User: The target is peptide-methionine (S)-S-oxide reductase from Selenomonadaceae.

Target sequence: MHKRICLSGADMYELEEVFKEWRGIISVRTGYINAAPNAAHDDVATGTAGGRMGVEICYDPKKIDISQLLDLHFAVVTPYSIDGQGYVRGSMYRAGIFYESAEDEPQIALYLTFLAGKGRCPATGEHLTLNDPNSSAAARRVLHATMERLTSFQPAADEHQGYLSRHPETETYIDLARLRALVKL

Starting minibinder sequence: MEEILEKLEEGKKIQNEEEGKEYYEINGAEFLIDAGDDSVAVYLGYKKYAFRFLYYVDEEYTKEENKEEAREDGKELAKEFIKIAEKANK

The predicted pose of the binder on its target:
Amino acid sequence: MHKRICLSGADMYELEEVFKEWRGIISVRTGYINAAPNAAHDDVATGTAGGRMGVEICYDPKKIDISQLLDLHFAVVTPYSIDGQGYVRGSMYRAGIFYESAEDEPQIALYLTFLAGKGRCPATGEHLTLNDPNSSAAARRVLHATMERLTSFQPAADEHQGYLSRHPETETYIDLARLRALVKL
Amino acid sequence: MEEILEKLEEGKKIQNEEEGKEYYEINGAEFLIDAGDDSVAVYLGYKKYAFRFLYYVDEEYTKEENKEEAREDGKELAKEFIKIAEKANK
């Protein structure tokens, strides 16, 4: 049986590329997580409708688990910034983990405990996001990433799916090649 | 989860430091440290749960210092996980 999780915390186009083509990931869609019903793109992008911008990930739990998905996510998303992630800023970009079932809560809670401790920042604090030039700024003992029950996911319009694959000239914040070299799933 | 459990079983068989691997048991939780060039992986197992955490290498510190930080944090995570798992089973 396949499972679903939604993740926010960076530009949704770049997150889409982060999660493509890994063993066990079935599909990735960009969209709006826990936003008001029928919210338009601009309503979420301006913070008017609540909710987050991010990705829906459908995965096979026999091949990949939540901790591996979160390894990938927090390799490129800082959990210690309130609402700034690379080139984007706003409450819709706050790092968030949105799960469907209470049975997932222990794994997610432990992962957040890891992030709050010495986890991704044993001595320096700035190796937590591979492509964040401010990750060395010493911030960061306060965990701002949240875990929340998924209440809704609204996929973005087709023009927002696969965007970077169709526009390879787009400047991006995340260094996907470095990500692939460092993260072992 | 199955791949994490396989790693823990392999670590249990080795039981000493070979090429950056260390295996521990703490209060019924198992964990394995697998230090690589770019990261130190920590695998944690307890009852029906298994996890992998990555501690990225800080090049300002020695390989052993990076591993030591992951080791100490991993021990604390194992203790916290027992609490979380017991609460979830109520």

Model: All structures and binding effects here are computed estimates, untested by experiment.

User: The first trial mutates the binder with Val57Ser and Ile84Pro. What happens?

Model: The result is a predicted loss, with no reliable pose. Loop residue Val57 has no stable target contact, while Ile84, in helix 2, rests against the target's Pro106, Ala109 and Leu110. Proline may disrupt that helix, though neither mutation is isolated. The starting design remains the parent.

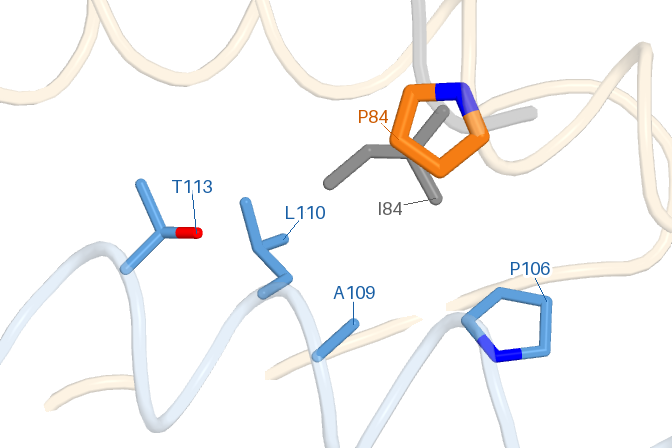
Ile84Pro near target Pro106, Ala109 and Leu110, with the old side chain gray, the new one orange and target residues blue. Here and below, any dashes link polar atoms that lie close in one sampled model; some don't hold up in repeat predictions, and the text doesn't count them.

User: What about Tyr61Lys with Ala85Val?

Model: The modelled interaction is essentially unchanged, so the parent stays. Lysine gives up the loop tyrosine's contacts with target Ala123 and Thr124, suggesting these matter little. Position 85 has no lasting target contact either way.

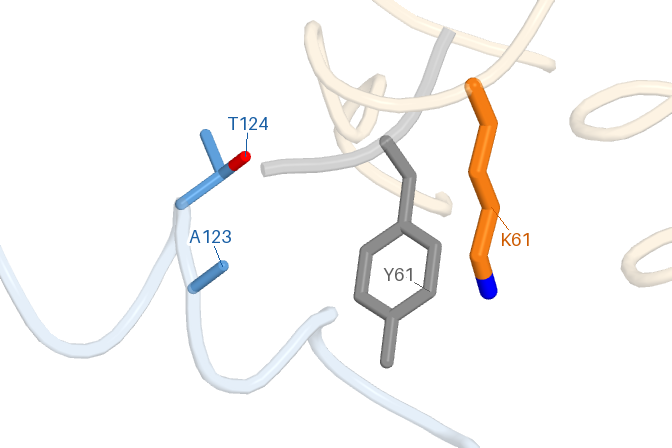
Tyr61Lys beside target Ala123 and Thr124.

User: And Ile4Leu, Phe53Ile and Glu80Gln?

Model: They bring a large predicted gain and give a new parent. Leu4, in helix 1, settles against target Asp65, which isoleucine only grazes. On strand 4, Ile53 keeps target Tyr111 and Phe114 but leaves Leu110, while Gln80 still meets target Thr113. Binder Asp38 also gains a salt bridge to target Lys184. The smaller side chain at 53 may let the strand seat better, but the credit belongs to the set.

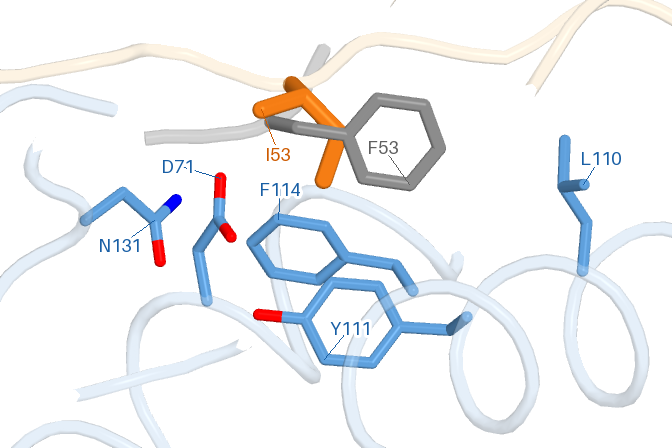
Phe53Ile among target Leu110, Tyr111 and Phe114.

User: How do Ala50Val and Ile84Leu fare?

Model: The calculation favors them, and both carry forward. Position 50 still only brushes target Asp65 and Gln107, and Leu84 covers the same target patch of Pro106, Ala109 and Leu110. Binder Val57 gains contact with target Pro133. Valine generally suits strands and leucine helices, which may explain more than these similar contacts do.

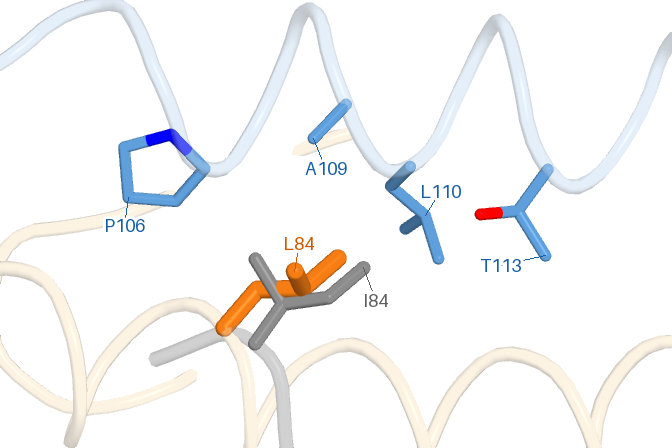
Ile84Leu against target Pro106, Ala109 and Leu110.

User: What do Asp38Glu and Phe81Tyr do?

Model: The modelled interaction gets much weaker. Despite keeping its charge, the longer Glu38 loses the loop's salt bridge to target Lys184. Tyr81, in helix 2, still meets target Pro106 and Leu110, but brings a hydroxyl to a nonpolar patch. Either could be costly, and the parent stands.

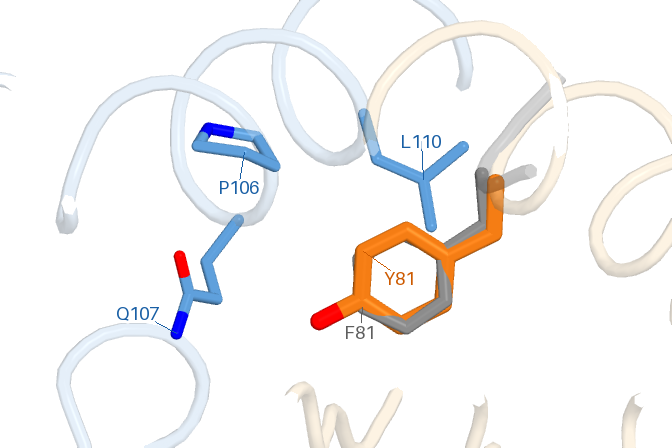
Phe81Tyr near target Pro106 and Leu110.

User: And Asp58Glu with Phe81Glu?

Model: This pair is strongly disfavored by the calculation. Glu58 only skims target Leu130, where aspartate has no lasting contact. Glu81 keeps target Leu110 but loses Pro106, and the binder shifts position. A charge on that hydrophobic surface is the likelier problem.

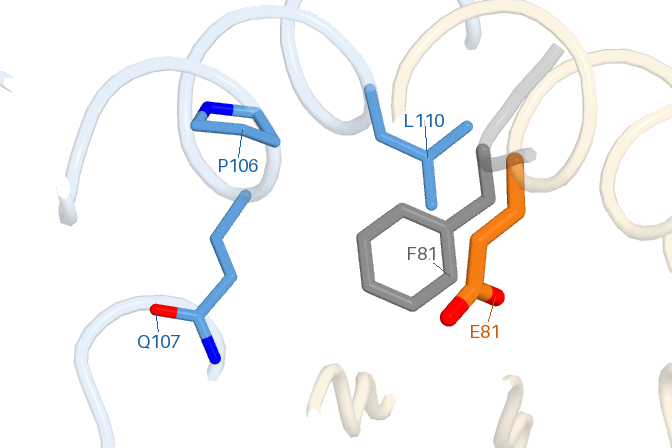
Phe81Glu beside target Pro106, Gln107 and Leu110.

User: What follows from Tyr55Lys, Asn66Lys and Leu77Ala?

Model: A large predicted loss. On strand 4, Tyr55 lies against target Phe114, Asn131 and Pro133, whereas lysine just grazes Asn131. In helix 2, Lys66 forfeits asparagine's contact with target Pro133 and hydrogen bond to Asn134. Ala77 retains target Phe114 but no longer reaches Leu110. All three remove contacts, so the cost may be shared.

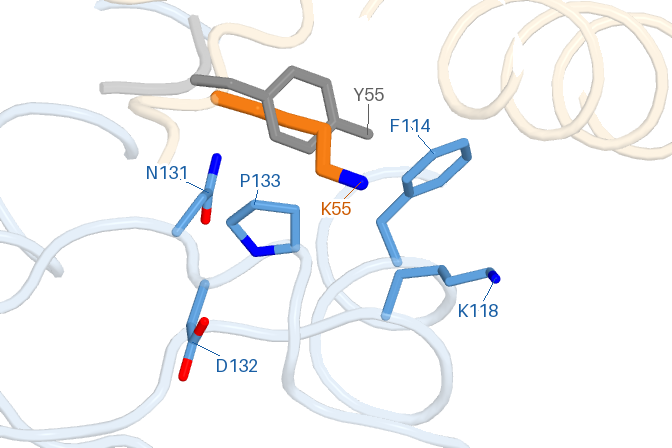
Tyr55Lys near target Phe114, Asn131 and Pro133.

User: How about Tyr49Lys, Tyr56Phe and Gln80Arg?

Model: The calculation heavily disfavors them. Lys49 loses the ring's contact with target Pro106. In the parent, Tyr56 touches target Leu130 and Val183, pairs backbones with Asn131 and hydrogen-bonds to the Lys184 backbone; Phe56 holds none of these. Arg80 sits closer against target Thr113, apparently too little compensation for those strand 4 losses.

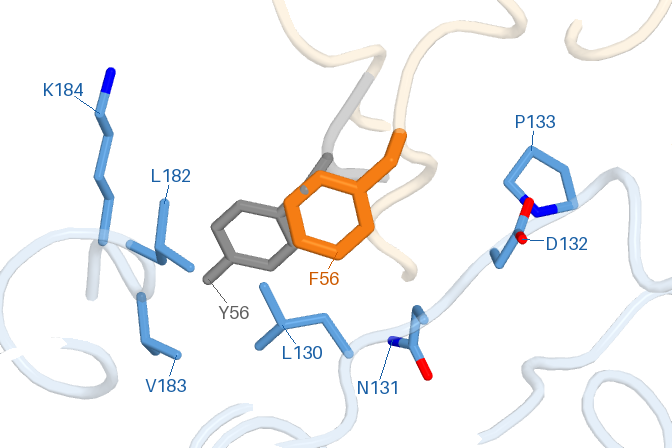
Tyr56Phe among target Leu130, Asn131, Val183 and Lys184.

User: What if Tyr56Phe comes with Ala88Leu?

Model: That also gives a large predicted loss. Here Phe56 nestles among target Ala75, Leu130, Leu182 and Val183, but lacks both of tyrosine's hydrogen bonds, and binder Asp38 loses its salt bridge. Leu88 meets target Pro106 just as alanine does. The missing hydroxyl is a plausible cause, though Tyr56Phe is not tested alone.

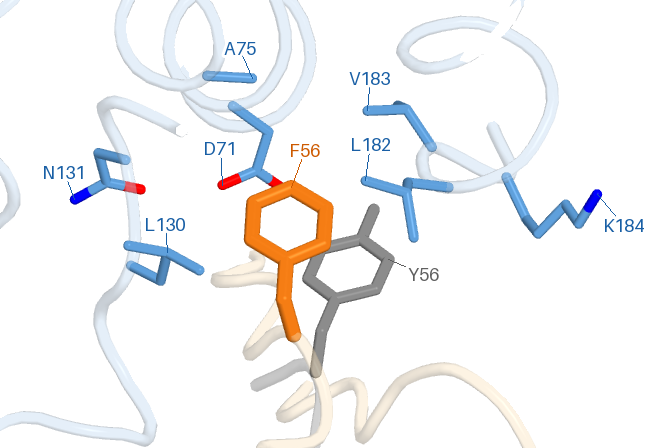
Tyr56Phe with target Ala75, Leu130, Leu182 and Val183.

User: What happens with Asp73Arg and Phe81Tyr?

Model: The modelled interaction weakens sharply. Asp73, in helix 2, lies against target Lys118; arginine loses that contact, perhaps through charge repulsion. Tyr81 keeps target Pro106 and Leu110 and adds Gln107, yet binder Tyr56 loses its backbone pairing with target Asn131. Recurring losses with Tyr81 cast suspicion on it without isolating it.

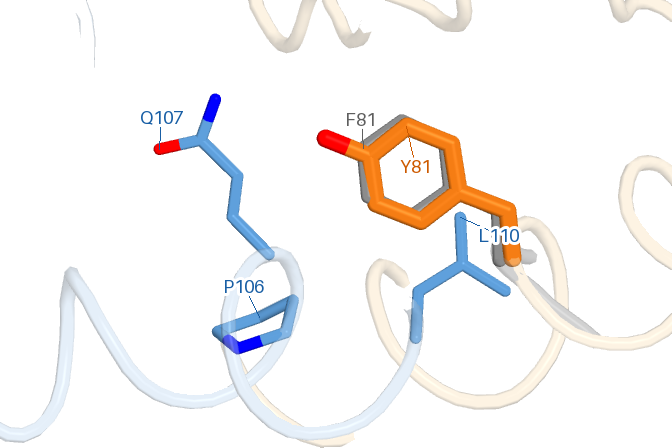
Phe81Tyr against target Pro106, Gln107 and Leu110.

User: And Ala41Leu with Phe51Ile?

Model: They yield a predicted gain and become part of the parent. Position 41, on strand 3, has no lasting target contact before or after. Ile51, on strand 4, keeps target Ser67, Gln107 and Leu110 while releasing Tyr111, and binder Leu54 moves from target Lys184 to Asp71. A compact, branched side chain may fit better here, or Leu41 may help the fold.

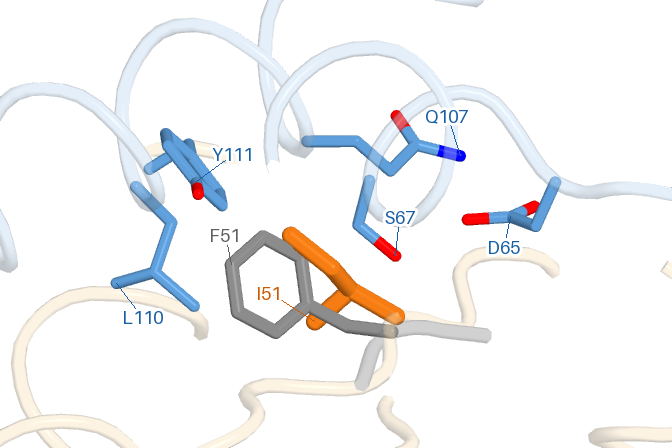
Phe51Ile among target Ser67, Gln107, Leu110 and Tyr111.

User: What does Tyr24Asn with Ile51Phe do?

Model: The modelled interaction gets weaker. Phe51 regains target Tyr111, so an added contact need not help. This fits a preference for isoleucine, although Tyr24Asn, on strand 1 and without stable target contacts, could affect the fold. The parent keeps Ile51.

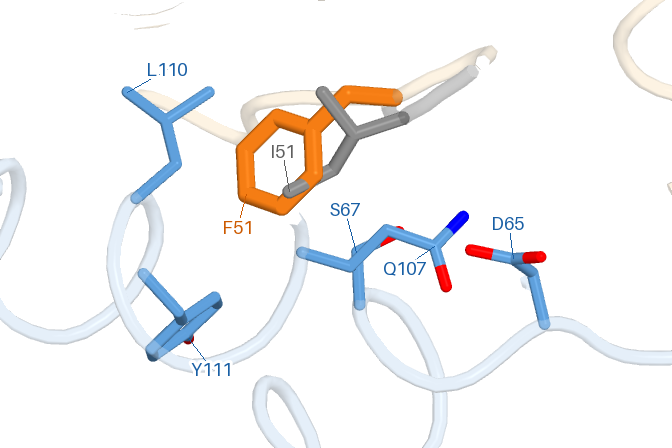
Ile51Phe near target Ser67, Leu110 and Tyr111.

User: How do Glu3Arg and Leu77Ala turn out?

Model: The predicted loss is large, and the binder cannot be placed with confidence. In the parent, Glu3 in helix 1 forms a salt bridge with target Arg23, and Leu77 covers target Leu110 and Phe114. Charge reversal and reduced hydrophobic bulk could both hurt, but the new contacts are unknown.

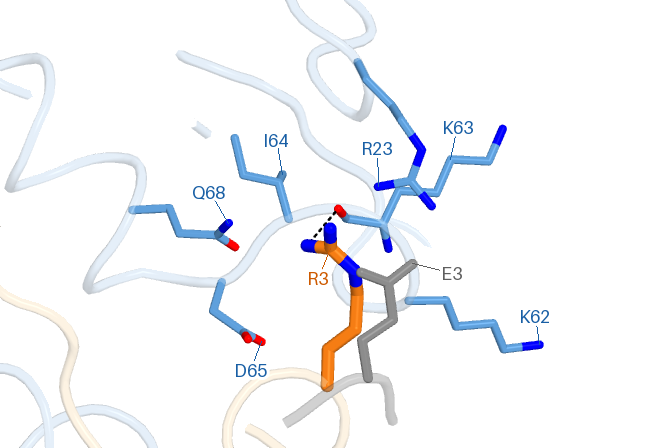
Glu3Arg near target Arg23.

User: What about Glu3Asn, Tyr49Asp and Ile53Leu?

Model: These are strongly disfavored by the calculation, again without a dependable pose. Asn3 lacks the charge to pair with target Arg23, Asp49 replaces a ring resting on target Pro106 and Gln107, and Leu53 reshapes the side chain facing target Phe114. Their separate effects cannot be resolved.

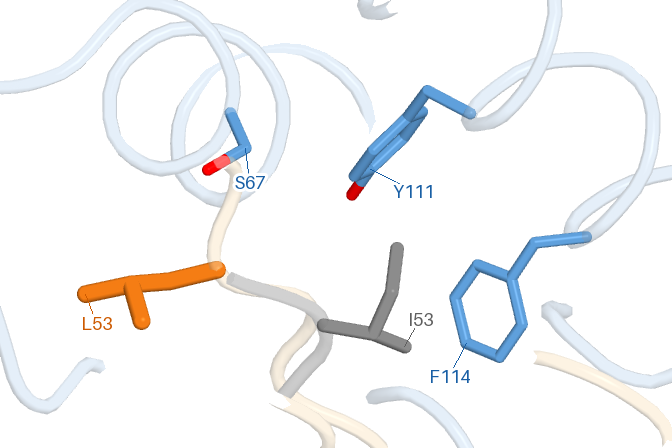
Ile53Leu laid onto the earlier design's pose, near target Ser67, Tyr111 and Phe114.

User: And Glu3Leu, Tyr56Arg and Phe81Met?

Model: The modelled interaction becomes far weaker. Leu3 loses the salt bridge to target Arg23. Arg56 keeps target Leu182 and reaches Pro122 and Leu130, but trades its backbone bond with Asn131 for one with Arg120. Met81 retains target Leu110 while losing Pro106 and Gln107, and binder Asp38 loses its salt bridge too. The new contacts apparently cannot replace the old.

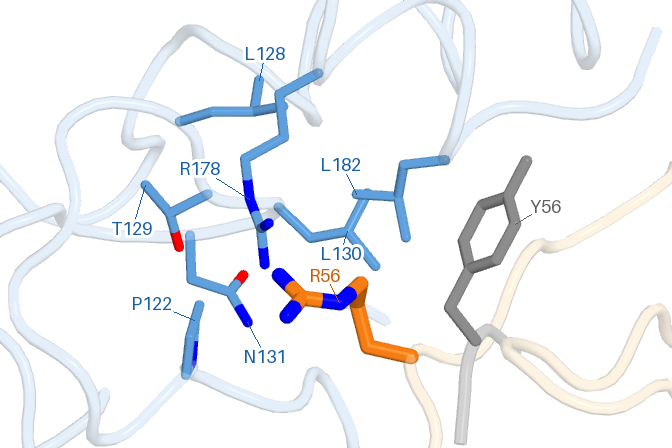
Tyr56Arg among target Pro122, Leu130, Asn131 and Leu182.

User: What comes of Leu4Asn, Tyr55Thr and Tyr61Ser?

Model: A large predicted loss results. Asn4 swaps nonpolar contact with target Asp65 for a hydrogen bond. The shorter Thr55 keeps target Phe114 but loses Pro133, and Ser61 loses target Asn134. Since removing Tyr61 is tolerated in an earlier parent, positions 4 and 55 are likelier causes.

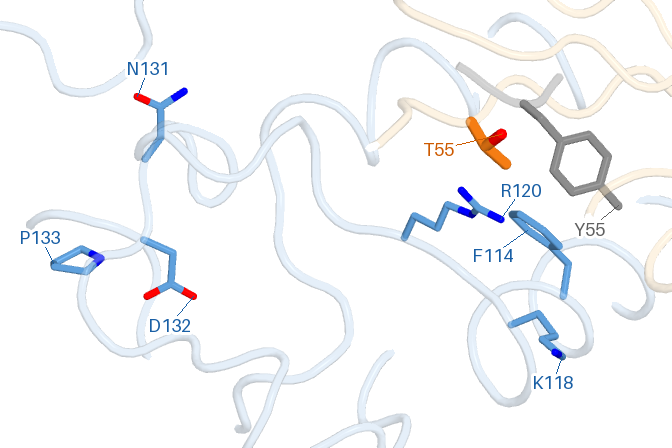
Tyr55Thr near target Phe114 and Pro133.

User: Which design is best overall?

Model: The current parent, carrying Ile4Leu, Ala41Leu, Ala50Val, Phe51Ile, Phe53Ile, Glu80Gln and Ile84Leu. It shows a large predicted gain over the start and a confidently modelled interface.

Final sequence: MEELLEKLEEGKKIQNEEEGKEYYEINGAEFLIDAGDDSVLVYLGYKKYVIRILYYVDEEYTKEENKEEAREDGKELAKQFIKLAEKANK

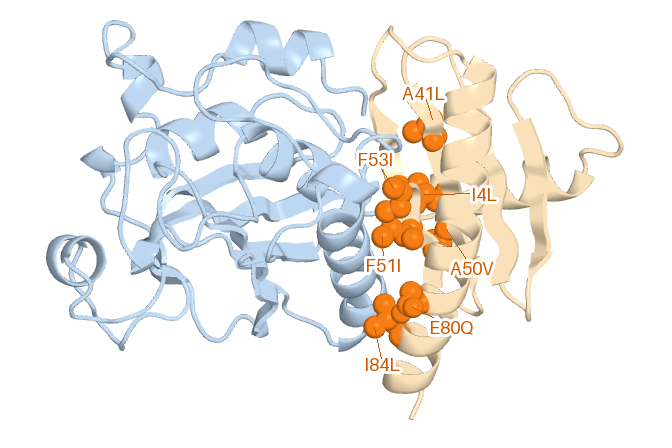
The final complex, with the target pale blue, the binder pale orange and side chains that differ from the start as orange spheres.

User: What does this target want from a binder?

Model: The predictions favor hydrophobic cover for the target helix bearing Pro106, Leu110 and Phe114. The binder supplies it with compact Ile51 and Ile53 and aromatic Tyr49 and Tyr55 on strand 4, plus Leu77, Phe81 and Leu84 on helix 2. Binder Tyr56 pairs backbones with target Asn131, and Leu4 rests against target Asp65.

Around that core, they favor complementary charges: binder Glu3 with target Arg23, Asp38 with Lys184, and Asp73 near Lys118. Binder Arg52 and Glu69, never varied, form salt bridges to target Asp71 and Lys118.

They disfavor designs that remove or reverse the charges at binder positions 3 and 73, lengthen Asp38, shrink Leu77, put proline at 84, or replace Tyr49, Tyr55, Tyr56 or Phe81, even with a similar ring at 56 or 81. Every trial combines mutations, so these preferences at single positions remain inferences.